# Editing an antibody Fv against a collagen VII domain

The target is a fibronectin type-III domain of the human collagen alpha-1(VII) chain.

Target sequence: PVRTVHVTQASSSSVTITWTRVPGATGYRVSWHSAHGPEKSQLVSGEATVAELDGLEPDTEYTVHVRAHVAGVDGPPASVVVRTAPEP

Starting Fv, with each chain numbered sequentially: VH: EVQLVESGGGLVQPGGSLRLSCAASGFTISNSGIHWVRQAPGKGLEWVAYIFVKFNIIYYADSVKGRFTISADTSKNTAYLQMNSLRAEDTAVYYCARERYENGYFYYYLLYWGQGTLVTVSS VL: DIQMTQSPSSLSASVGDRVTITCRASQSISSFVAWYQQKPGKAPKLLIYSNTYLQSGVPSRFSGSRSGTDFTLTISSLQPEDFATYYCQQFDKGRITFGQGTKVEIK

Predicted structure:
């Protein structure tokens, strides 16, 4: 399972996150939502330890989850809460 | 225009095998996820399997795990469901479906559906 | 496993009636539900996504809402083309679960 997720950058419309690679993962599911918006996700390779989330609303709090896909199932998420910067 | 067309259904005896195809057009499956959903006659919808083709990330329903294999051939823009050790309860119309995408991100709901292919498993 | 319990399993209604269909999740792991309409011999059609969002091309008489683990599809004034079976859908851990369906029939 993913142990930690960190925010490395946040702008008014994007967030970059990193996580520790999970041995044996064939992929990762990165998902995010605000209180009001629909949940979005992307699937990335098992080699990935970084993802950029684009198209975010400014000055908005997002909850981000990262789950490793191992042996045909998604594991428990590691999560982080981040607020995008105000519109420039 | 996004379209999905299933084929390969038919009559098969219990314990037999059958391969379904889902031919896609209007998008490339290499950057997409494909679901299989089935519906037994007179019954509700049952999700079966999913593949995200680019990274070969695969999920199965517990009812089919170990018996069914989902795969894709990007050169033919086609997904497949190999069904082995078939049982009477596998009798259903099988649909393939695709999630809604927005700028490379997806929501977990099925916007595009094929018209289905009937699989009948009968002794 | 997440279970989606849909109620009622069927209902009879007249054109112009307000119709309400409910799905209850066995636990609140996902906050987001989709609703589908299916007519005999046809594939399901997406109506509502993420609880409340109307899919493009779906009439505004359809709406969705959530209260706790209860998710609701409402048809404000039933039309002849709305007689169909409706399914809710949830996503959890890479897997999709459908409710058992609600058949809406002409009274």
């Amino acid at each position: 399972p993913v142990r930690t997720v960190h925010v490395t950058q946040a702008s008014s419309s994007s967030v970059t996150i990193t996580w520790t690679r999970v041995p044996g993962a064939t992929g990762y599911r990165v998902s995010w939502h605000s209180a009001h918006g629909p949940e979005k996700s992307q699937l990335v390779s098992g080699e990935a330890t970084v993802a950029e989330l684009d198209g975010l609303e400014p000055d908005t709090e997002y909850t981000v989850h990262v789950r490793a896909h191992v042996a045909g199932v998604d594991g428990p998420p590691a999560s982080v809460v981040v607020r995008t910067a105000p519109e420039p | 225009e996004v379209q999905l067309v299933e084929s390969g259904g038919g009559l098969v005896q219990p314990g037999g095998s059958l391969r379904l195809s889902c031919a896609a057009s209007g998008f490339t499956i290499s950057n997409s996820g494909i679901h299989w959903v089935r519906q037994a006659p007179g019954k509700g919808l049952e999700w079966v399997a999913y593949i995200f083709v680019k990274f070969n990330i695969i999920y199965y329903a517990d009812s089919v795990k170990g018996r069914f294999t989902i795969s894709a051939d990007t050169s033919k823009n086609t997904a497949y469901l190999q069904m082995n050790s078939l049982r009477a309860e596998d009798t259903a119309v099988y649909y393939c479906a695709r999630e809604r995408y927005e700028n490379g991100y997806f929501y977990y709901y099925l916007l595009y559906w094929g018209q289905g292919t009937l699989v009948t498993v009968s002794s | 496993d997440i279970q989606m319990t849909q109620s009622p399993s069927s209902l009879s209604a007249s054109v112009g009636d307000r119709v309400t269909i409910t799905c209850r999740a066995s636990q609140s792991i996902s906050s987001f539900v989709a609703w589908y309409q299916q007519k005999p011999g046809k594939a399901p059609k997406l109506l509502i996504y993420s609880n409340t969002y109307l899919q493009s091309g779906v009439p505004s008489r359809f709406s969705g809402s959530r209260s706790g683990t209860d998710f609701t599809l409402t048809i404000s004034s039933l039309q002849p083309e709305d007689f169909a079976t409706y399914y809710c859908q949830q996503f959890d851990k890479g897997r999709i679960t459908f409710g058992q369906g609600t058949k809406v029939e002409i009274k």

All structures and changes in binding described here are computer predictions, with no laboratory measurement behind them.

1. The first edit is H:p.Tyr59Phe, in CDR-H2 (H: and L: mark the binder's heavy and light chains; unprefixed residues belong to the target). H:Tyr59 hydrogen-bonds to Arg29 and Asp74 and lies against His69 and Asp74. The complex with this variant is likely much looser than with the starting design, and the edit is dropped. The phenylalanine rests on His69, Gly72, Val73 and Asp74 but makes neither hydrogen bond. H:Phe106 gains a backbone hydrogen bond to Ser41, while H:Ile58 loses its own to His69, H:Tyr50 leaves Leu43 and H:Ile57 leaves Gly27. The tyrosine hydroxyl probably anchors the loop between two charged target residues.

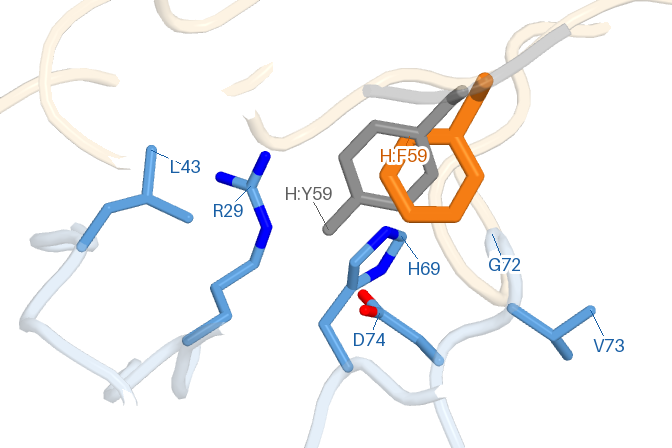
H:p.Tyr59Phe near Arg29, His69 and Asp74, with the old side chain in gray, the new one in orange and target residues in blue. These views use one predicted model apiece and draw its polar contacts as dashes; only those that persist from model to model count as bonds in the text.

2. H:p.Phe52Lys replaces a CDR-H2 ring that sits against Leu43. The edit is predicted to compromise affinity severely and is discarded. The variant cannot be placed reliably on the target, so its contacts are unknown. A charged, flexible lysine is presumably a poor cover for a hydrophobic leucine.

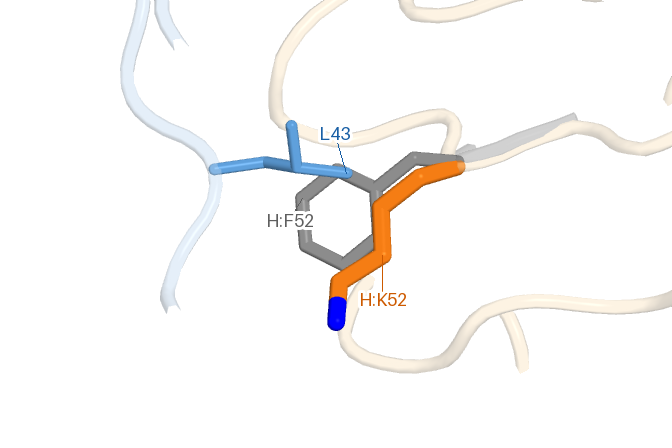
H:p.Phe52Lys beside Leu43, with the variant laid onto the earlier design's pose.

3. H:p.Phe106Tyr adds a hydroxyl in CDR-H3, where H:Phe106 lies against Gln42 and Leu43 and forms a backbone-to-backbone hydrogen bond with Ser41. The modelled interaction suffers, so phenylalanine stays. The tyrosine lies instead along Pro38, Glu39 and Lys40, without the backbone bond, and H:Tyr107 loses Pro38. The original site may not accommodate a hydroxyl, pushing the loop out of register with the target strand.

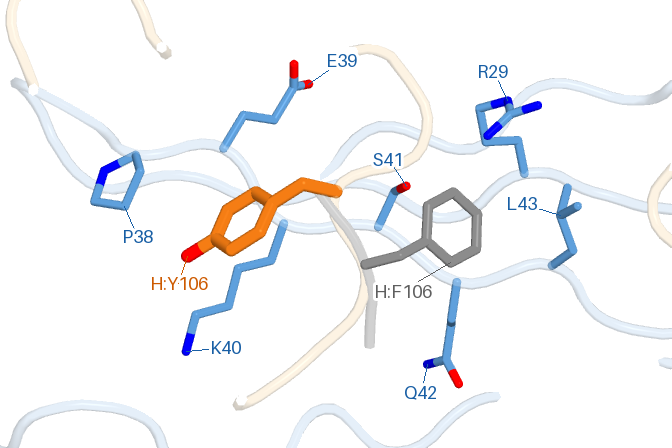
H:p.Phe106Tyr with the target stretch from Pro38 to Leu43.

4. This variant combines H:p.Lys54Pro in CDR-H2 with L:p.Tyr53Phe in CDR-L2. H:Lys54 has no lasting contact with the target, and L:Tyr53 rests on Pro38. The pair is predicted to render the binder more potent, and the variant becomes the best design so far. L:Phe53 covers Gly37 as well as Pro38, H:Pro54 remains out of contact, and H:Tyr50 loses Leu43. A less polar ring may suit the Gly37–Pro38 loop, and proline may stiffen CDR-H2, but neither edit is tested alone.

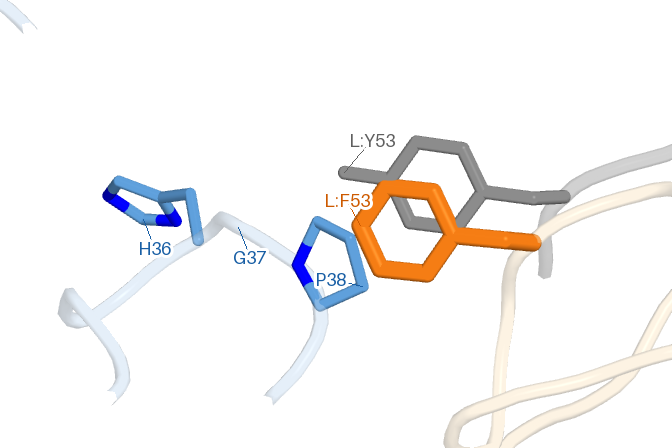
L:p.Tyr53Phe beside His36, Gly37 and Pro38.

5. Next, L:p.Phe53Ile is paired with L:p.Lys93Phe. L:Phe53 covers Gly37 and Pro38, while L:Lys93, in CDR-L3, only grazes Arg67 and Asp74. The resulting complex is likely much looser than with the best design so far, and neither edit is kept. The isoleucine retains only Pro38, and L:Phe93 settles against Gly75. Losing the flat ring at L:53, losing a positive charge near Asp74, or both could be responsible.

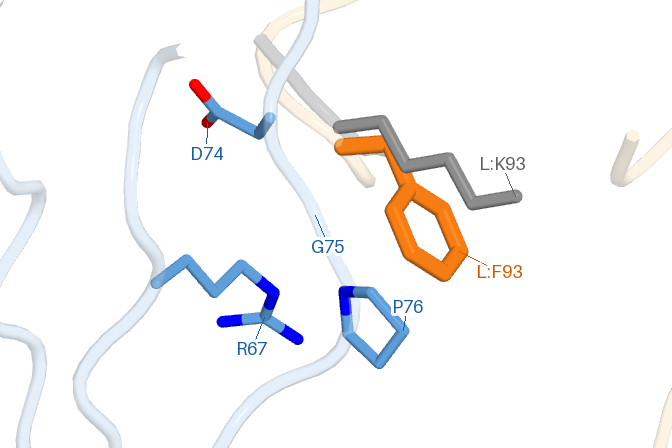
L:p.Lys93Phe near Arg67, Asp74, Gly75 and Pro76.

6. L:p.Gly94Ser gives a side chain to a CDR-L3 glycine whose backbone hydrogen-bonds to Asp74. The edit lowers predicted affinity and is set aside. The serine hydrogen-bonds to both Arg29 and Asp74, and H:Tyr50 regains Leu43, so the contacts do not explain the decline. Perhaps the loop needs a backbone conformation that glycine adopts most easily.

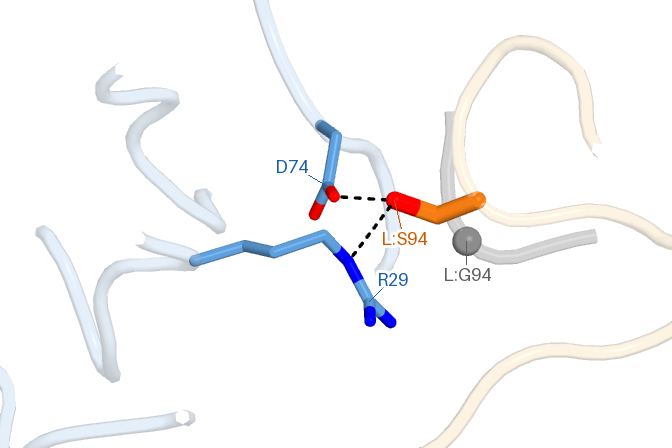
L:p.Gly94Ser beside Arg29 and Asp74.

7. H:p.Ile57Gln alters a CDR-H2 residue that nestles among Gly27, Leu43 and His69. The computed interaction suffers greatly, and isoleucine is retained. Glutamine reaches only His69. A branched, nonpolar side chain seems to fill the space between these residues in a way that a polar amide cannot.

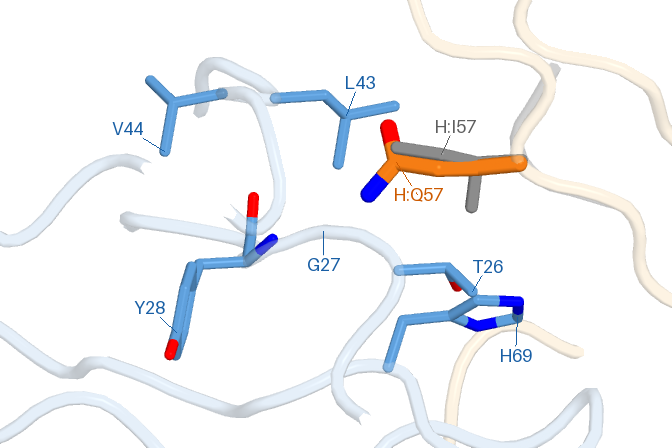
H:p.Ile57Gln among Gly27, Leu43 and His69.

8. H:p.Phe55Gly removes a CDR-H2 ring that lies along Leu43, Val44 and Ser45. This may render the binder less potent than the best design so far, and the edit is not carried forward. Glycine makes no lasting contact, and nearby H:Ile57 loses Gly27 and Leu43. The ring probably both covers the strand and helps hold its neighbor in place.

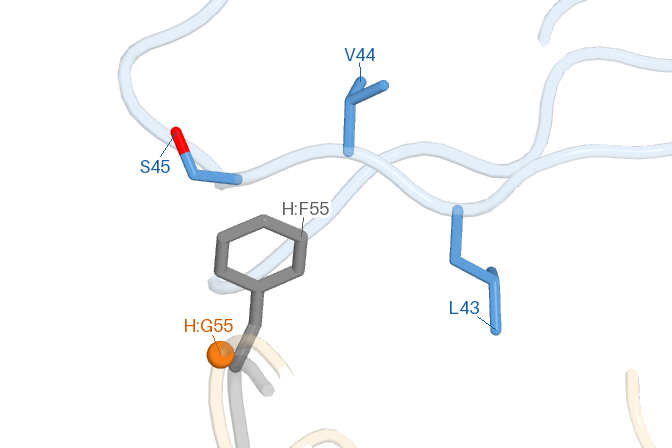
H:p.Phe55Gly beside Leu43, Val44 and Ser45.

9. H:p.Gly104Lys introduces a long, charged side chain in CDR-H3, where the glycine just brushes Gln42. The complex is likely about as tight as with the best design so far, which stands. The lysine skims Ser41, Gln42, Glu52 and Asp54, and H:Tyr108 gains a hydrogen bond to Ser41. No salt bridge forms with either acid, suggesting that the lysine stays largely in solvent.

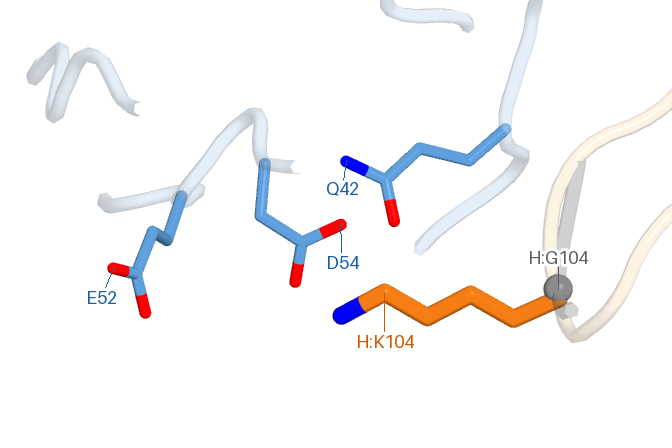
H:p.Gly104Lys near Gln42, Glu52 and Asp54.

10. H:p.Phe55Ala and L:p.Gly94Val are made together. H:Phe55 covers Leu43 through Ser45, and the L:Gly94 backbone bonds to Asp74. The edits are predicted to compromise affinity severely, and both are dropped. No dependable binding arrangement emerges. Their effects cannot be separated, although the result agrees with variants 6 and 8, which suggest a need for bulk at H:55 and for glycine at L:94.

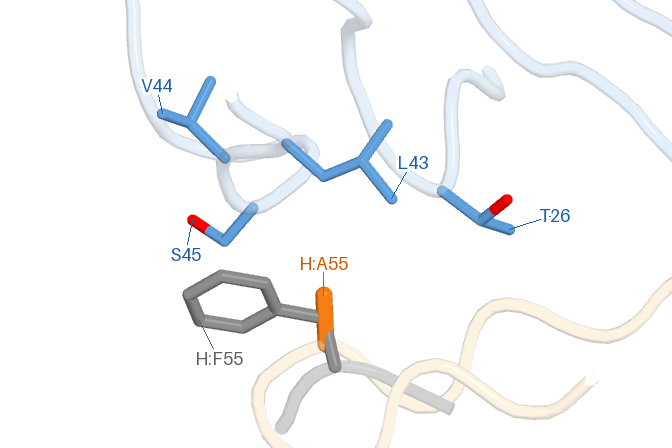
H:p.Phe55Ala near Thr26, Leu43, Val44 and Ser45.

11. H:p.Ile57Pro again replaces the isoleucine that contacts Gly27, Leu43 and His69. The predicted interaction suffers badly, and the edit is discarded. The model leaves the variant's position on the target uncertain. Like glutamine, proline probably fails to fill the isoleucine's space, and it may also distort the backbone next to the bond between H:Ile58 and His69.

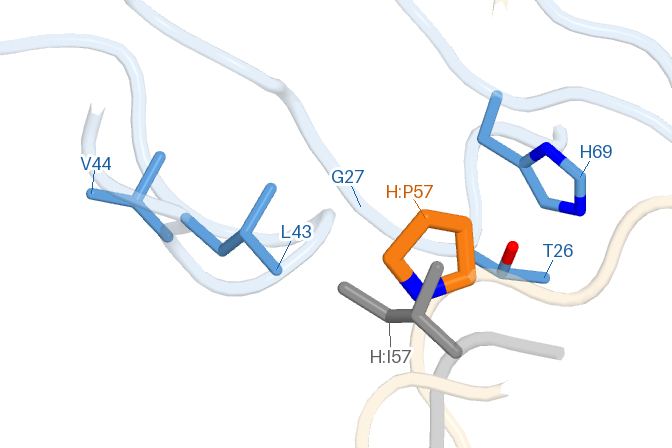
H:p.Ile57Pro near Gly27, Leu43 and His69.

12. H:p.Ile29Leu exchanges isomers at a CDR-H1 position with no lasting target contact. The edit may render the binder more potent, and this variant is now the best design so far. The leucine also stays clear of the target, but H:Tyr50 returns to Leu43 and H:Phe106 comes to rest against Ser41. The effect is presumably indirect, through packing within the heavy chain that positions the binding loops.

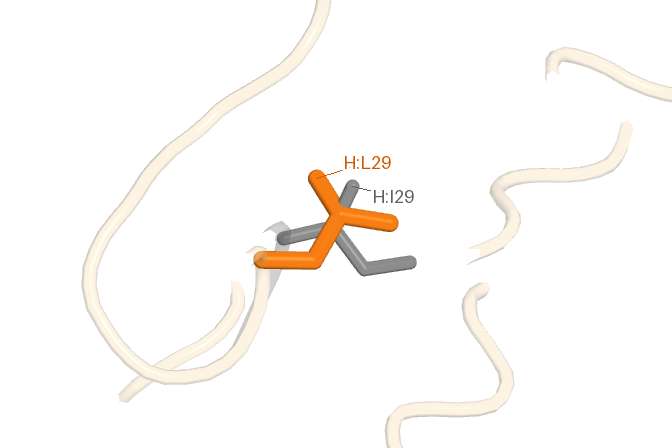
H:p.Ile29Leu, with no target residue near enough to be drawn.

13. L:p.Tyr49Glu changes a framework residue whose ring lies against Pro38. The complex is likely looser than with the best design so far, so tyrosine stays. Glutamate makes no lasting contact. In CDR-H3, H:Tyr105 loses its hydrogen bond to the Glu52 backbone and H:Phe106 loses its packing against Ser41. Aromatic rings stack well on proline, and a carboxylate probably offers no substitute.

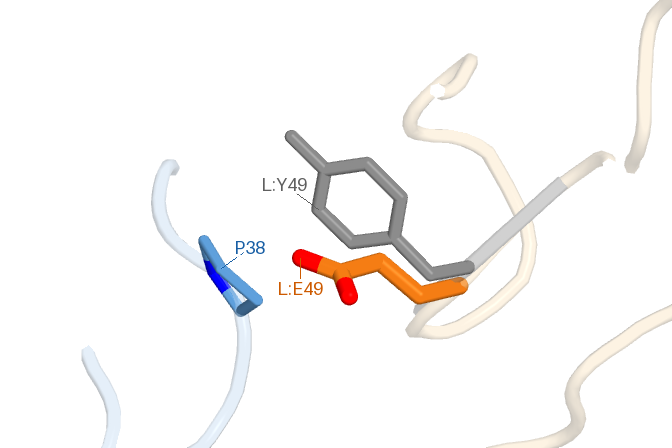
L:p.Tyr49Glu beside Pro38.

14. H:p.Tyr50Lys replaces another CDR-H2 ring in contact with Leu43. The edit sharply reduces predicted affinity and is dropped. The lysine places its positive charge close to Arg29. Repulsion likely adds to the cost of removing an aromatic partner from Leu43.

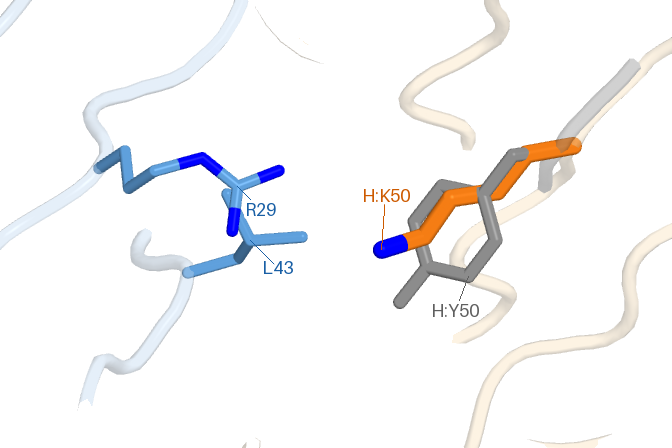
H:p.Tyr50Lys near Arg29 and Leu43.

15. H:p.Tyr107Thr in CDR-H3 is combined with L:p.Phe91Glu in CDR-L3. H:Tyr107 rests on Pro38 and Lys40, and L:Phe91 on Arg29. The modelled interaction suffers, and neither edit is kept. The threonine only grazes Glu39, while the glutamate ends up near the like charge of Asp74. L:Ser50 gains a hydrogen bond to the Glu39 backbone, but H:Tyr59 loses one to His69, and H:Tyr105 and H:Phe106 lose packing against Asp54 and Ser41, respectively. Lost aromatic contact and repulsion are both plausible causes, in unknown shares.

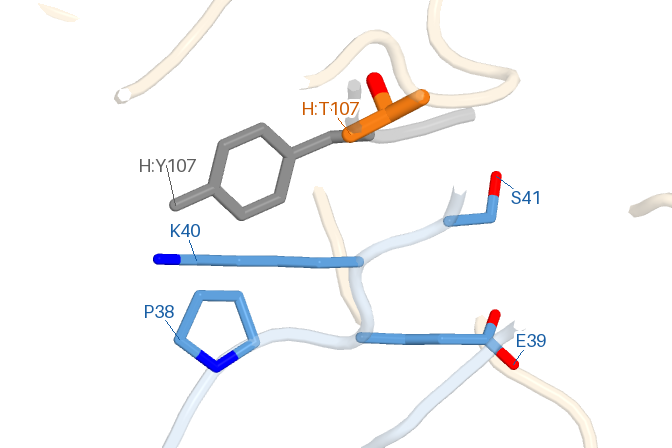
H:p.Tyr107Thr beside Pro38, Glu39, Lys40 and Ser41.

16. H:p.Tyr108His puts a smaller ring in CDR-H3. Although H:Tyr108 contacts Arg29 and Ser41 in the starting design, it now only brushes Glu39. The edit may render the binder more potent, and the variant takes over as the best design so far. The histidine both lies against Ser41 and hydrogen-bonds to it. Its compact, polar ring seems to fit beside the serine more readily than tyrosine does.

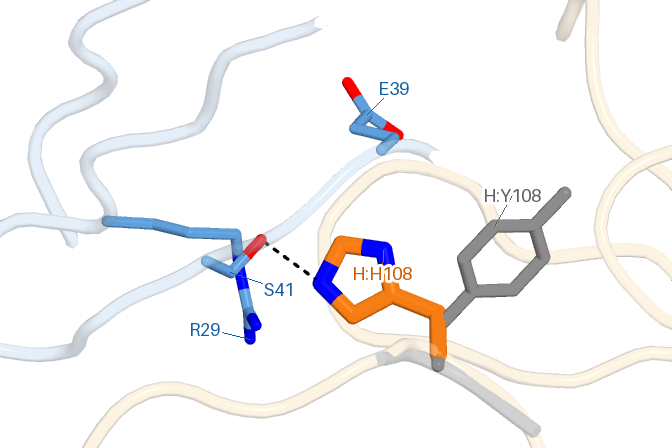
H:p.Tyr108His near Arg29, Glu39 and Ser41.

17. H:p.Tyr105Trp enlarges a CDR-H3 ring. H:Tyr105 lies against Trp32, Gln42 and Asp54, and hydrogen-bonds to the Asp54 side chain and the backbones of Glu52 and Asp54. The complex is likely about as tight as with the best design so far, so the edit is not adopted. Tryptophan rests on Trp32 and Lys40 without those hydrogen bonds, and H:Glu102 loses its salt bridge to Lys40. The larger ring's surface may offset the lost polar contacts.

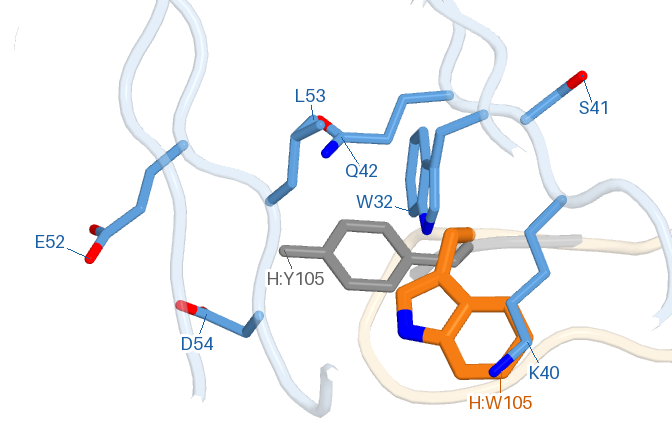
H:p.Tyr105Trp among Trp32, Lys40, Gln42, Glu52 and Asp54.

The best design overall is variant 16, which carries H:p.Ile29Leu, H:p.Lys54Pro, H:p.Tyr108His and L:p.Tyr53Phe. It is predicted to bind far better than the starting design, and its interface is modelled with confidence.

Final sequence: VH: EVQLVESGGGLVQPGGSLRLSCAASGFTLSNSGIHWVRQAPGKGLEWVAYIFVPFNIIYYADSVKGRFTISADTSKNTAYLQMNSLRAEDTAVYYCARERYENGYFYHYLLYWGQGTLVTVSS VL: DIQMTQSPSSLSASVGDRVTITCRASQSISSFVAWYQQKPGKAPKLLIYSNTFLQSGVPSRFSGSRSGTDFTLTISSLQPEDFATYYCQQFDKGRITFGQGTKVEIK

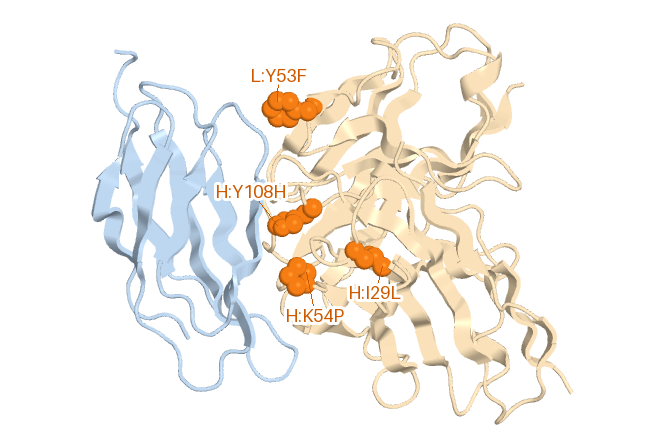
The final complex, with the target in pale blue, the binder in pale orange and the side chains that differ from the start as orange spheres.

The predictions favor a binder that surrounds Leu43 with bulky, largely nonpolar side chains: aromatic rings at H:50, H:52 and H:55, isoleucine at H:57 and phenylalanine at H:106. Lysine at H:50 or H:52, a small residue at H:55, and glutamine or proline at H:57 are disfavored. Rings also suit the Pro38 loop, with the clearest evidence at L:49; the support for L:Phe53 and H:Tyr107 comes from paired edits.

At Arg29, His69 and Asp74, the predictions favor hydrogen bonds from H:Tyr59, with its hydroxyl intact, and from the backbones of H:Ile58 and L:Gly94. Extra hydrogen bonds from a serine at L:94 do not pay off. Because Arg29 and Asp74 lie close together, a new charge of either sign risks repulsion there. At Ser41, the preferred partners are the backbone of H:Phe106, whose ring is best left without a hydroxyl, and a compact histidine at H:108.

There is more freedom at H:104, which accepts glycine or lysine, and at H:105, which accepts tyrosine or tryptophan. Away from the contact surface, leucine at H:29 is favored, probably for the support it gives the loops that bind.